A patch of exposed hydrophobic side chains with charged neighbors poses a double problem: a binder must shield the greasy surface from water without stranding polar groups that have no partner. Our example is the ArnR1-like winged helix-turn-helix domain-containing protein from Caldisphaera, and the binder is a nanobody, numbered sequentially along its chain.

Target: MVILVEQKKNRSRVKIYLDILETIEKEDKARLTRIMYNANIPYDRLLKYIDELKQKEIINEINDGDNRYYILTNKGKEFVKELKKIDSFLRGFGLSL

Starting nanobody: QVQLQESGGGLVQAGGSLRLSCAASGRTSSINAMGWFRQAPGKEREFVAAIISLTGRTYDADSVKGRFAISRDNAKNTVYLQMNSLKPEDTAVYYCAAEVDDPGNPKTPRSYYWGQGTQVTVSS

Predicted starting complex, target first:
């Protein structure tokens, strides 16, 4: 896992993952557009993160008729706990992820 | 209550390797996480890598991914930063950092410690 630096104060990869995954956790299951809006991530970048998270078995895609949703796996719930620990570490030293 | 001592810095040519060490002493049983930060001249201090004491899970900055690796000893009191494929842009003072839990004190649940820093200079 890595931290990304962009043109202005940008979120790290840890913070981006956390924003995505907390949206899914909060909503129990979430559509891609809800994740995009709540995590404030452009669509094309969000798709890359979603594919990565699916490959790592952090989230699953479920289909309910015409609707596609994402849910946290058990591994994903533990990953969110770990992300919160590193986020807290960096905030304590006065650095944003 | 926790002291951090870095070692292993120095001068190295681009493409070379260095291994930094950070030994923690004092109330080390309460260390929650340890990590490395760096500061190049004229720049802000930036995150490099961290390791969570309980799980051993590691995190590294995008700029060093695949080149640097954080690890720790069996006693969990010393962390290492293996730096490979070094570039001139890696030149910085490298600081060890520790987050320490203070259980039973809800007003000050965590304390944060820095080492003194060790200079790494990568020549081209």
């Amino acid at each position: 896992m890595v931290i990304l630096v962009e043109q202005k104060k940008n979120r790290s990869r840890v913070k981006i993952y956390l924003d995505i995954l907390e949206t899914i956790e909060k909503e129990d299951k979430a559509r891609l557009t809800r994740i995009m809006y709540n995590a404030n991530i452009p669509y094309d970048r969000l798709l890359k993160y979603i594919d990565e998270l699916k490959q790592k078995e952090i989230i699953n895609e479920i289909n309910d008729g015409d609707n596609r949703y994402y849910i946290l796996t058990n591994k994903g719930k533990e990953f969110v706990k770990e992300l919160k620990k590193i986020d807290s570490f960096l905030r304590g030293f006065g650095l944003s992820l | 209550q926790v002291q951090l001592q870095e070692s292993g810095g120095g001068l190295v040519q681009a493409g070379g390797s260095l291994r930094l060490s950070c030994a923690a002493s004092g109330r080390t049983s309460s260390i929650n996480a340890m990590g490395w930060f760096r500061q190049a001249p004229g720049k802000e201090r930036e995150f490099v890598a961290a390791i969570i004491s309980l799980t051993g899970r590691t995190y590294d900055a995008d700029s060093v991914k695949g080149r640097f690796a954080i690890s720790r000893d069996n006693a969990k009191n010393t962390v290492y930063l293996q730096m490979n494929s070094l570039k001139p842009e890696d030149t910085a003072v490298y600081y060890c950092a520790a987050e320490v839990d203070d259980p039973g004190n809800p007003k000050t649940p965590r304390s944060y410690y820095w080492g003194q820093g060790t200079q790494v200079t990568v020549s081209s």

All structures and outcomes here are computed predictions, not measurements.

The site is mostly helical. The target's Ile86, Phe89, Leu90 and Phe93 form a nonpolar face, with Glu82, Lys85 and Ser88 alongside. The nanobody covers it with framework residues Phe37, Phe47 and Trp114 and parts of all three CDR loops. Each variant is compared with the baseline, the best design so far, which is initially the starting nanobody.

## Variant 1: L54Y + Y59K

Here is the call for L54Y + Y59K: predicted binding is down. In CDR2, Leu54 only grazes the target's Lys85, while Tyr59 rests against its Ile86. The variant cannot be placed reliably, so its contacts are unknown. Trading a ring for a charge beside isoleucine may be costly, but the larger residue at 54 could also contribute.

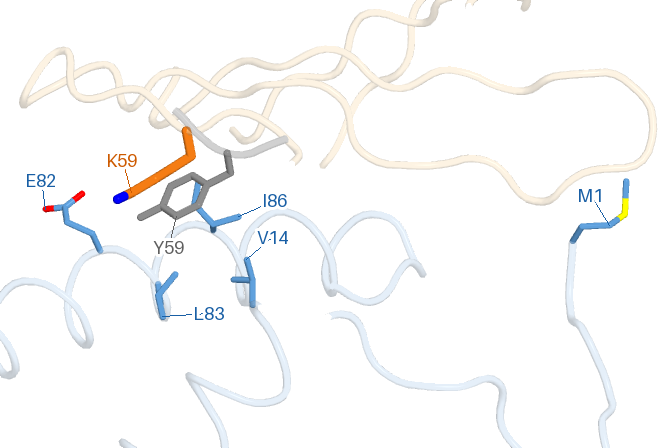
Y59K near the target's Glu82, Leu83 and Ile86, with the old side chain gray, the new one orange and target residues blue. Throughout, dashed lines are the polar contacts of just the one model drawn; the description keeps to bonds found in a majority of the models.

## Variant 2: R110Y

R110Y is evaluated for its effect on binding, and the computed call is neutral. Arg110 in CDR3 just brushes the target's Ser88, and tyrosine finds no lasting partner. Elsewhere, the binder's Phe47 meets the target's Ile86 and its Tyr59 meets Glu82, without evident benefit. The baseline stays.

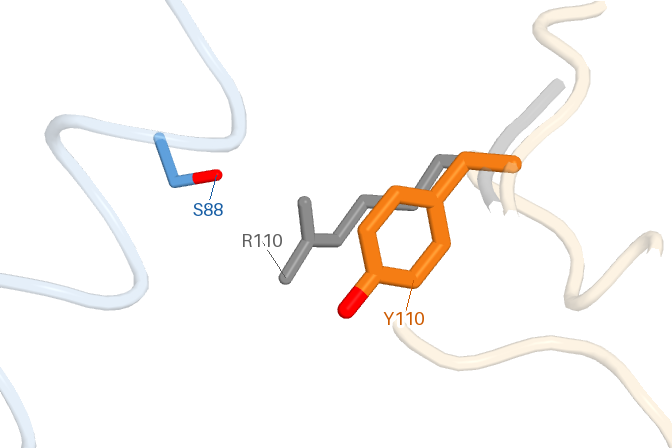
R110Y and the target's Ser88.

## Variant 3: R110T

In the R110T variant, predicted recognition of the target is intact. Threonine also makes no stable contact. The target's Glu82 gains a salt bridge from the binder's Arg57 and a hydrogen bond from its Tyr59, but the baseline is not surpassed. Since such different side chains fare alike, position 110 probably contributes little.

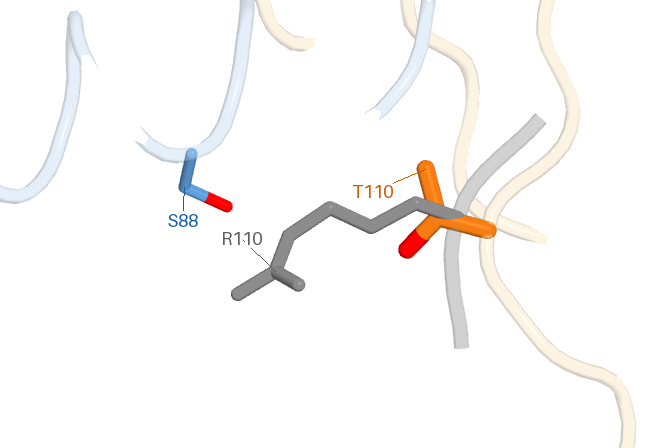
R110T and the target's Ser88.

## Variant 4: E99V + Y112A

With E99V + Y112A introduced, predicted affinity falls. In the baseline's CDR3, Glu99 lies against the target's Phe89, and Tyr112 covers its Gly92 and Phe93. No dependable pose emerges for the variant. Both side chains shrink, so lost coverage of the phenylalanines is a plausible cause.

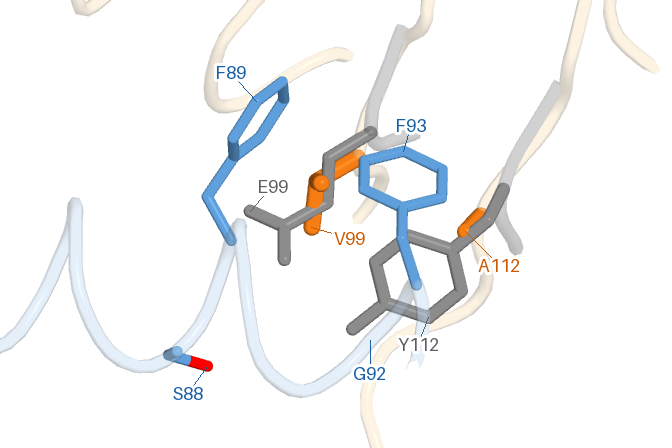
E99V + Y112A with the target's Ser88, Phe89, Gly92 and Phe93.

## Variant 5: G35K + I52V

Probably, G35K + I52V leaves the binder holding the target much less tightly, according to the prediction. Gly35 in CDR1 sits at the edge of the target's Phe89, and Ile52 in CDR2 leans on its Lys85. The new arrangement is uncertain. Lysine may force bulk and charge into a tight nonpolar space, while valine offers less surface than isoleucine.

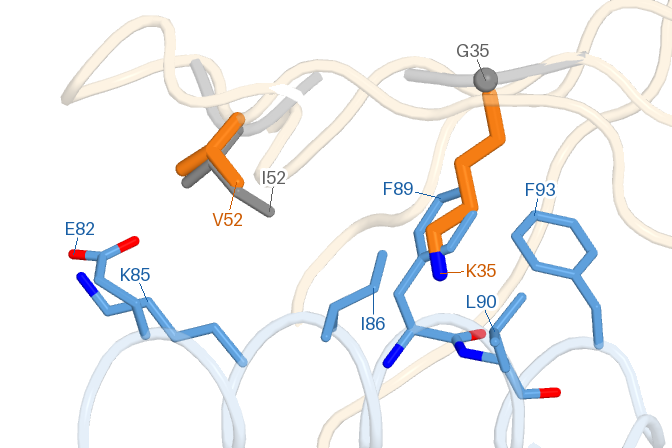
G35K + I52V laid onto the baseline pose, with target residues including Lys85, Ile86 and Phe89.

## Variant 6: I52R + Y112F

Under I52R + Y112F, modelled affinity moves sharply downward, and the binder has no trustworthy placement. Arginine puts a positive charge where Ile52 touched the target's Lys85, which could be repulsive. Phenylalanine keeps the ring that covered the target's Gly92 and Phe93 but drops its hydroxyl. The two effects cannot be separated.

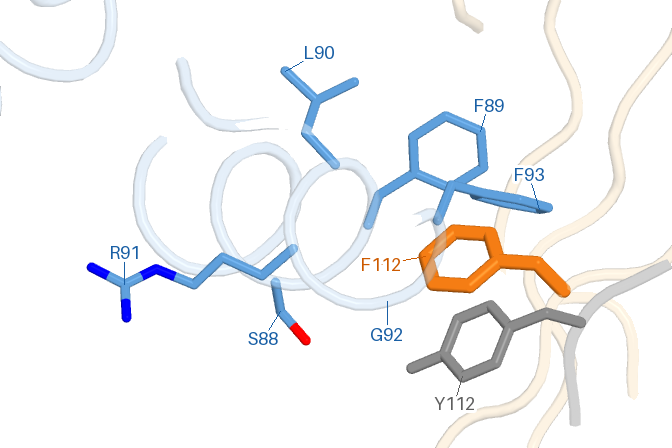
Y112F laid onto the baseline pose, with target residues including Phe89, Gly92 and Phe93.

## Variant 7: Y59R + E99Y

Here is the call for Y59R + E99Y: expected binding is down. The binder again swaps the ring beside the target's Ile86 for a positive charge, and it puts a bulky aromatic where Glu99 met the target's Phe89. The pose is unresolved. The echo of Y59K suggests that position 59 prefers its ring, though neither change is tested alone.

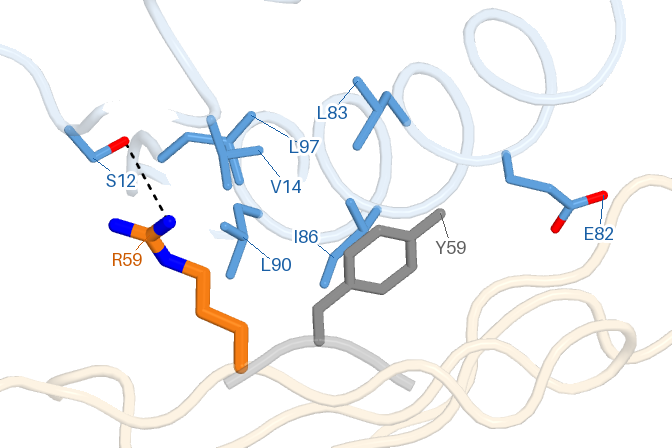
Y59R with target residues including Val14, Ile86 and Leu97.

## Variant 8: Y112W

For Y112W, the computed call on binding is unfavorable, and the complex no longer settles into a credible arrangement. This single change implicates position 112 directly. Glycine lets a ring approach a helix closely, so tyrosine may fit over the target's Gly92 and Phe93 in a way the larger indole cannot.

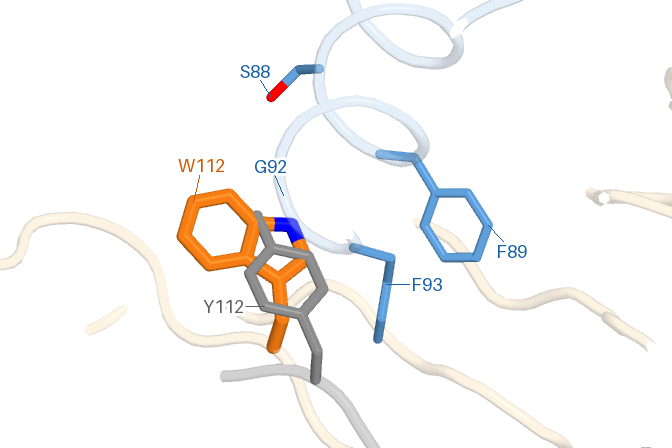
Y112W with the target's Ser88, Phe89, Gly92 and Phe93.

## Variant 9: A98L + Y113D

In the A98L + Y113D variant, predicted recognition is far poorer. Both original CDR3 residues make only glancing contact with the target's Phe93, and the replacements cannot be located with confidence. The contacts do not explain so large a loss; added bulk or charge might disturb the base of the loop.

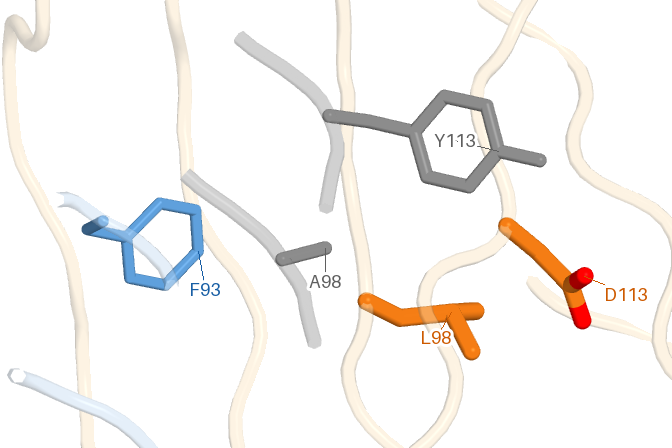
A98L + Y113D and the target's Phe93.

## Variant 10: T55H + Y112L

With T55H + Y112L introduced, computed affinity falls, leaving the pose in doubt. Thr55 in CDR2 touches and hydrogen-bonds to the target's Glu82, a geometry that histidine may not reproduce. Leucine, meanwhile, lacks the flat face that Tyr112 presents to the target's Gly92 and Phe93. Either could matter, and the starting design remains the baseline.

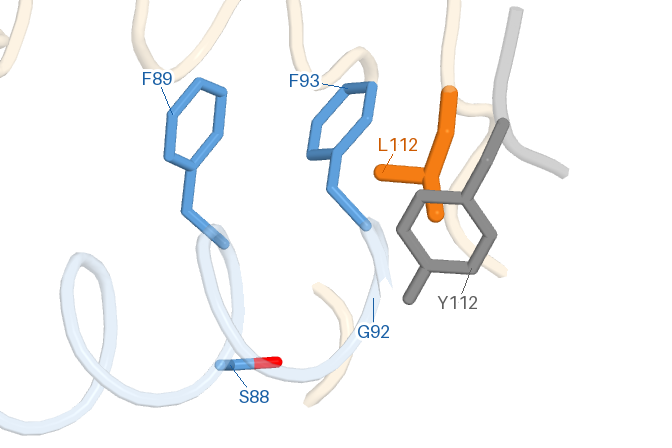
Y112L with the target's Ser88, Phe89, Gly92 and Phe93.

## Variant 11: R57Y

Probably, R57Y leaves the binder holding the target much more tightly, as modelled. Arg57 in CDR2 lies against the target's Glu82. Tyrosine keeps that contact and extends to the target's Ile86, which the binder's Ile52 now touches too.

Arginine looks like the natural partner for glutamate, but exposed charges are already well served by water. Burying more of the isoleucine appears to be worth more. This variant becomes the baseline.

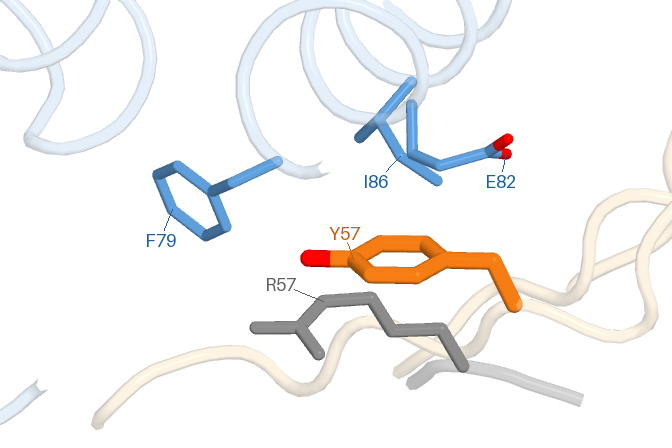
R57Y with the target's Phe79, Glu82 and Ile86.

## Variant 12: T55S + D102N

Under T55S + D102N, predicted affinity moves upward. Serine keeps the hydrogen bond to the target's Glu82 while giving up threonine's nonpolar contact, so the hydroxyl seems to be the useful part. Position 102 in CDR3 has no persistent partner before or after losing its charge. The binder's Tyr59 also reaches the target's Leu97, in a loop at the chain's end. Neither change can claim the gain alone, and both are carried forward.

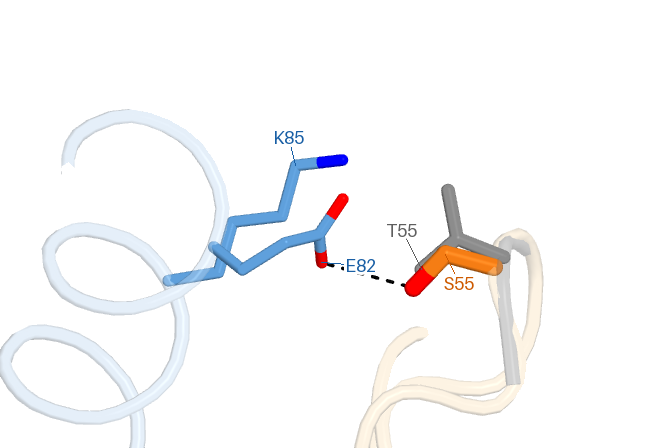
T55S with the target's Glu82 and Lys85.

## Variant 13: L54S + E99Q

Here is the call for L54S + E99Q: predicted binding is up. Leu54 has no regular contact in this baseline, whereas serine hydrogen-bonds to the target's Lys85. Gln99 stays against the target's Phe89 and adds hydrogen bonds to the side chain and backbone of its Ser88.

Glutamine has glutamate's reach, but it is neutral and can donate hydrogen bonds, which valine cannot and tyrosine does with a very different geometry. Both changes offer a plausible benefit, and both enter the baseline.

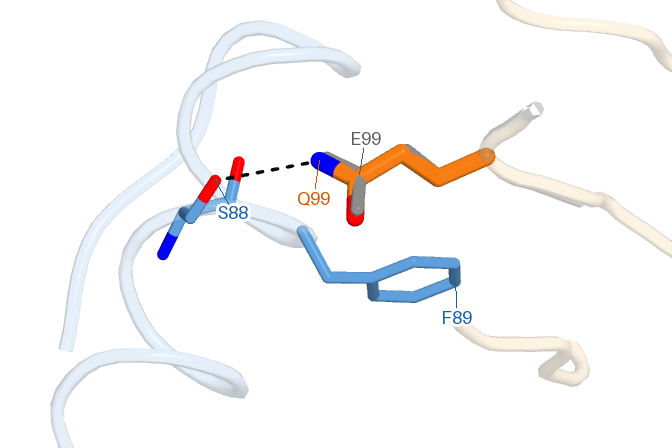
E99Q with the target's Ser88 and Phe89.

## Variant 14: A33V + A97S

A33V + A97S is evaluated next, and the computed call on binding is strongly unfavorable. Position 33 in CDR1 still touches the target's Phe89, and position 97 in CDR3 still touches its Phe93. However, the binder's Tyr57 loses the target's Ile86, while its Ile52 picks up Glu82. Valine may crowd one ring, or serine may bury an unpaired hydroxyl against the other. A contact can persist while its fit deteriorates.

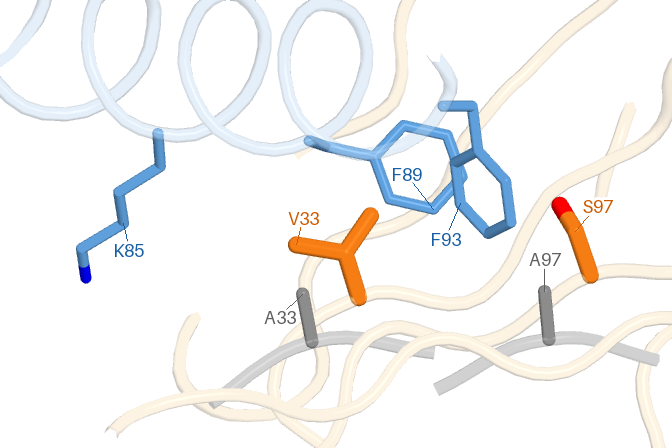
A33V + A97S with the target's Lys85, Phe89 and Phe93.

## Variant 15: Y57R + N102D

In the Y57R + N102D variant, which restores two starting residues, modelled recognition is much poorer. Arg57 retains the target's Glu82 but not its Ile86, and residue 102 still has no settled partner. The binder shifts: Tyr59 leaves the target's Val14 and Leu97, while Arg110 gains a hydrogen bond to the target's Ser88. Given the effect of R57Y alone, losing the tyrosine is the likelier cause.

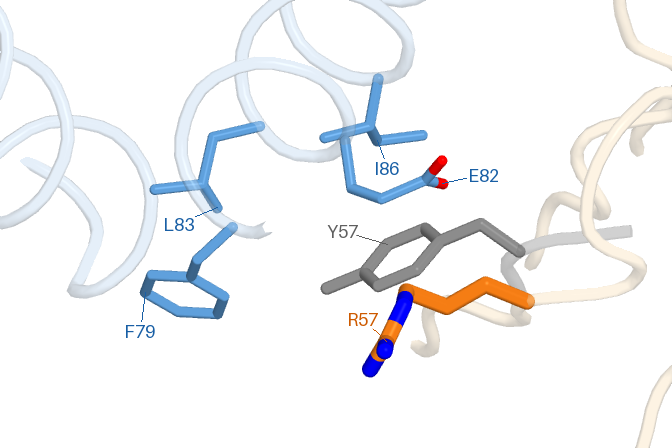
Y57R with the target's Phe79, Glu82, Leu83 and Ile86.

## Variant 16: G35D + S55R

With G35D + S55R introduced, predicted affinity falls steeply, and no convincing pose is found. Aspartate places a charge where Gly35 skimmed the target's Phe89. Arginine replaces the compact hydroxyl bonded to the target's Glu82 and may be too long, or too near its Lys85. Either change could be responsible, and neither is kept.

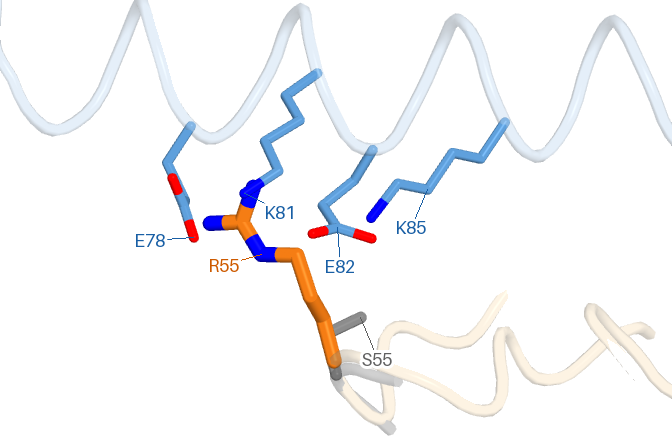
S55R laid onto the baseline pose, with the target's Glu78, Lys81, Glu82 and Lys85.

## What the site asks for

The best design is variant 13, carrying L54S + T55S + R57Y + E99Q + D102N. It is predicted to bind far better than the start, with moderate confidence in the modelled interface.

Final nanobody: QVQLQESGGGLVQAGGSLRLSCAASGRTSSINAMGWFRQAPGKEREFVAAIISSSGYTYDADSVKGRFAISRDNAKNTVYLQMNSLKPEDTAVYYCAAQVDNPGNPKTPRSYYWGQGTQVTVSS

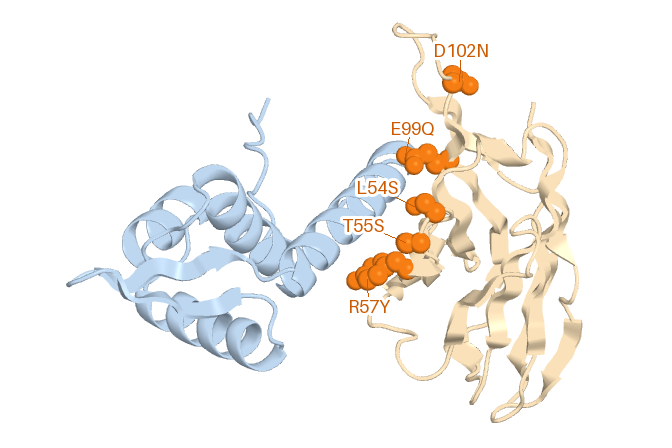
The final complex, with the target pale blue, the binder pale orange and the side chains that differ from the start as orange spheres.

The predictions favor close, uncharged coverage of the target's hydrophobic face. Its Phe89 and Phe93 are met by the binder's small Ala33, Ala50 and Ala97 and aromatic Phe37, Tyr112 and Trp114, while Phe47 covers the target's Leu90. The target's Ile86 is enclosed by Ile52, Tyr57 and Tyr59, the last also reaching its Val14 and Leu97. Tyrosine at 57 has the clearest support, and no replacement tried for Tyr112 appears in an improved design.

At the polar rim, the predictions favor neutral hydrogen-bonding side chains on the binder: serine at 54 for the target's Lys85, serine at 55 for Glu82, and glutamine at 99 for Ser88. Binder position 110 appears tolerant.

They argue against tryptophan at binder position 112 and a return to arginine at 57. More tentatively, since the evidence comes from paired changes, avoid charge at 35, 52, 59 or 113, extra bulk at 33, 55 or 98, and a polar side chain at 97.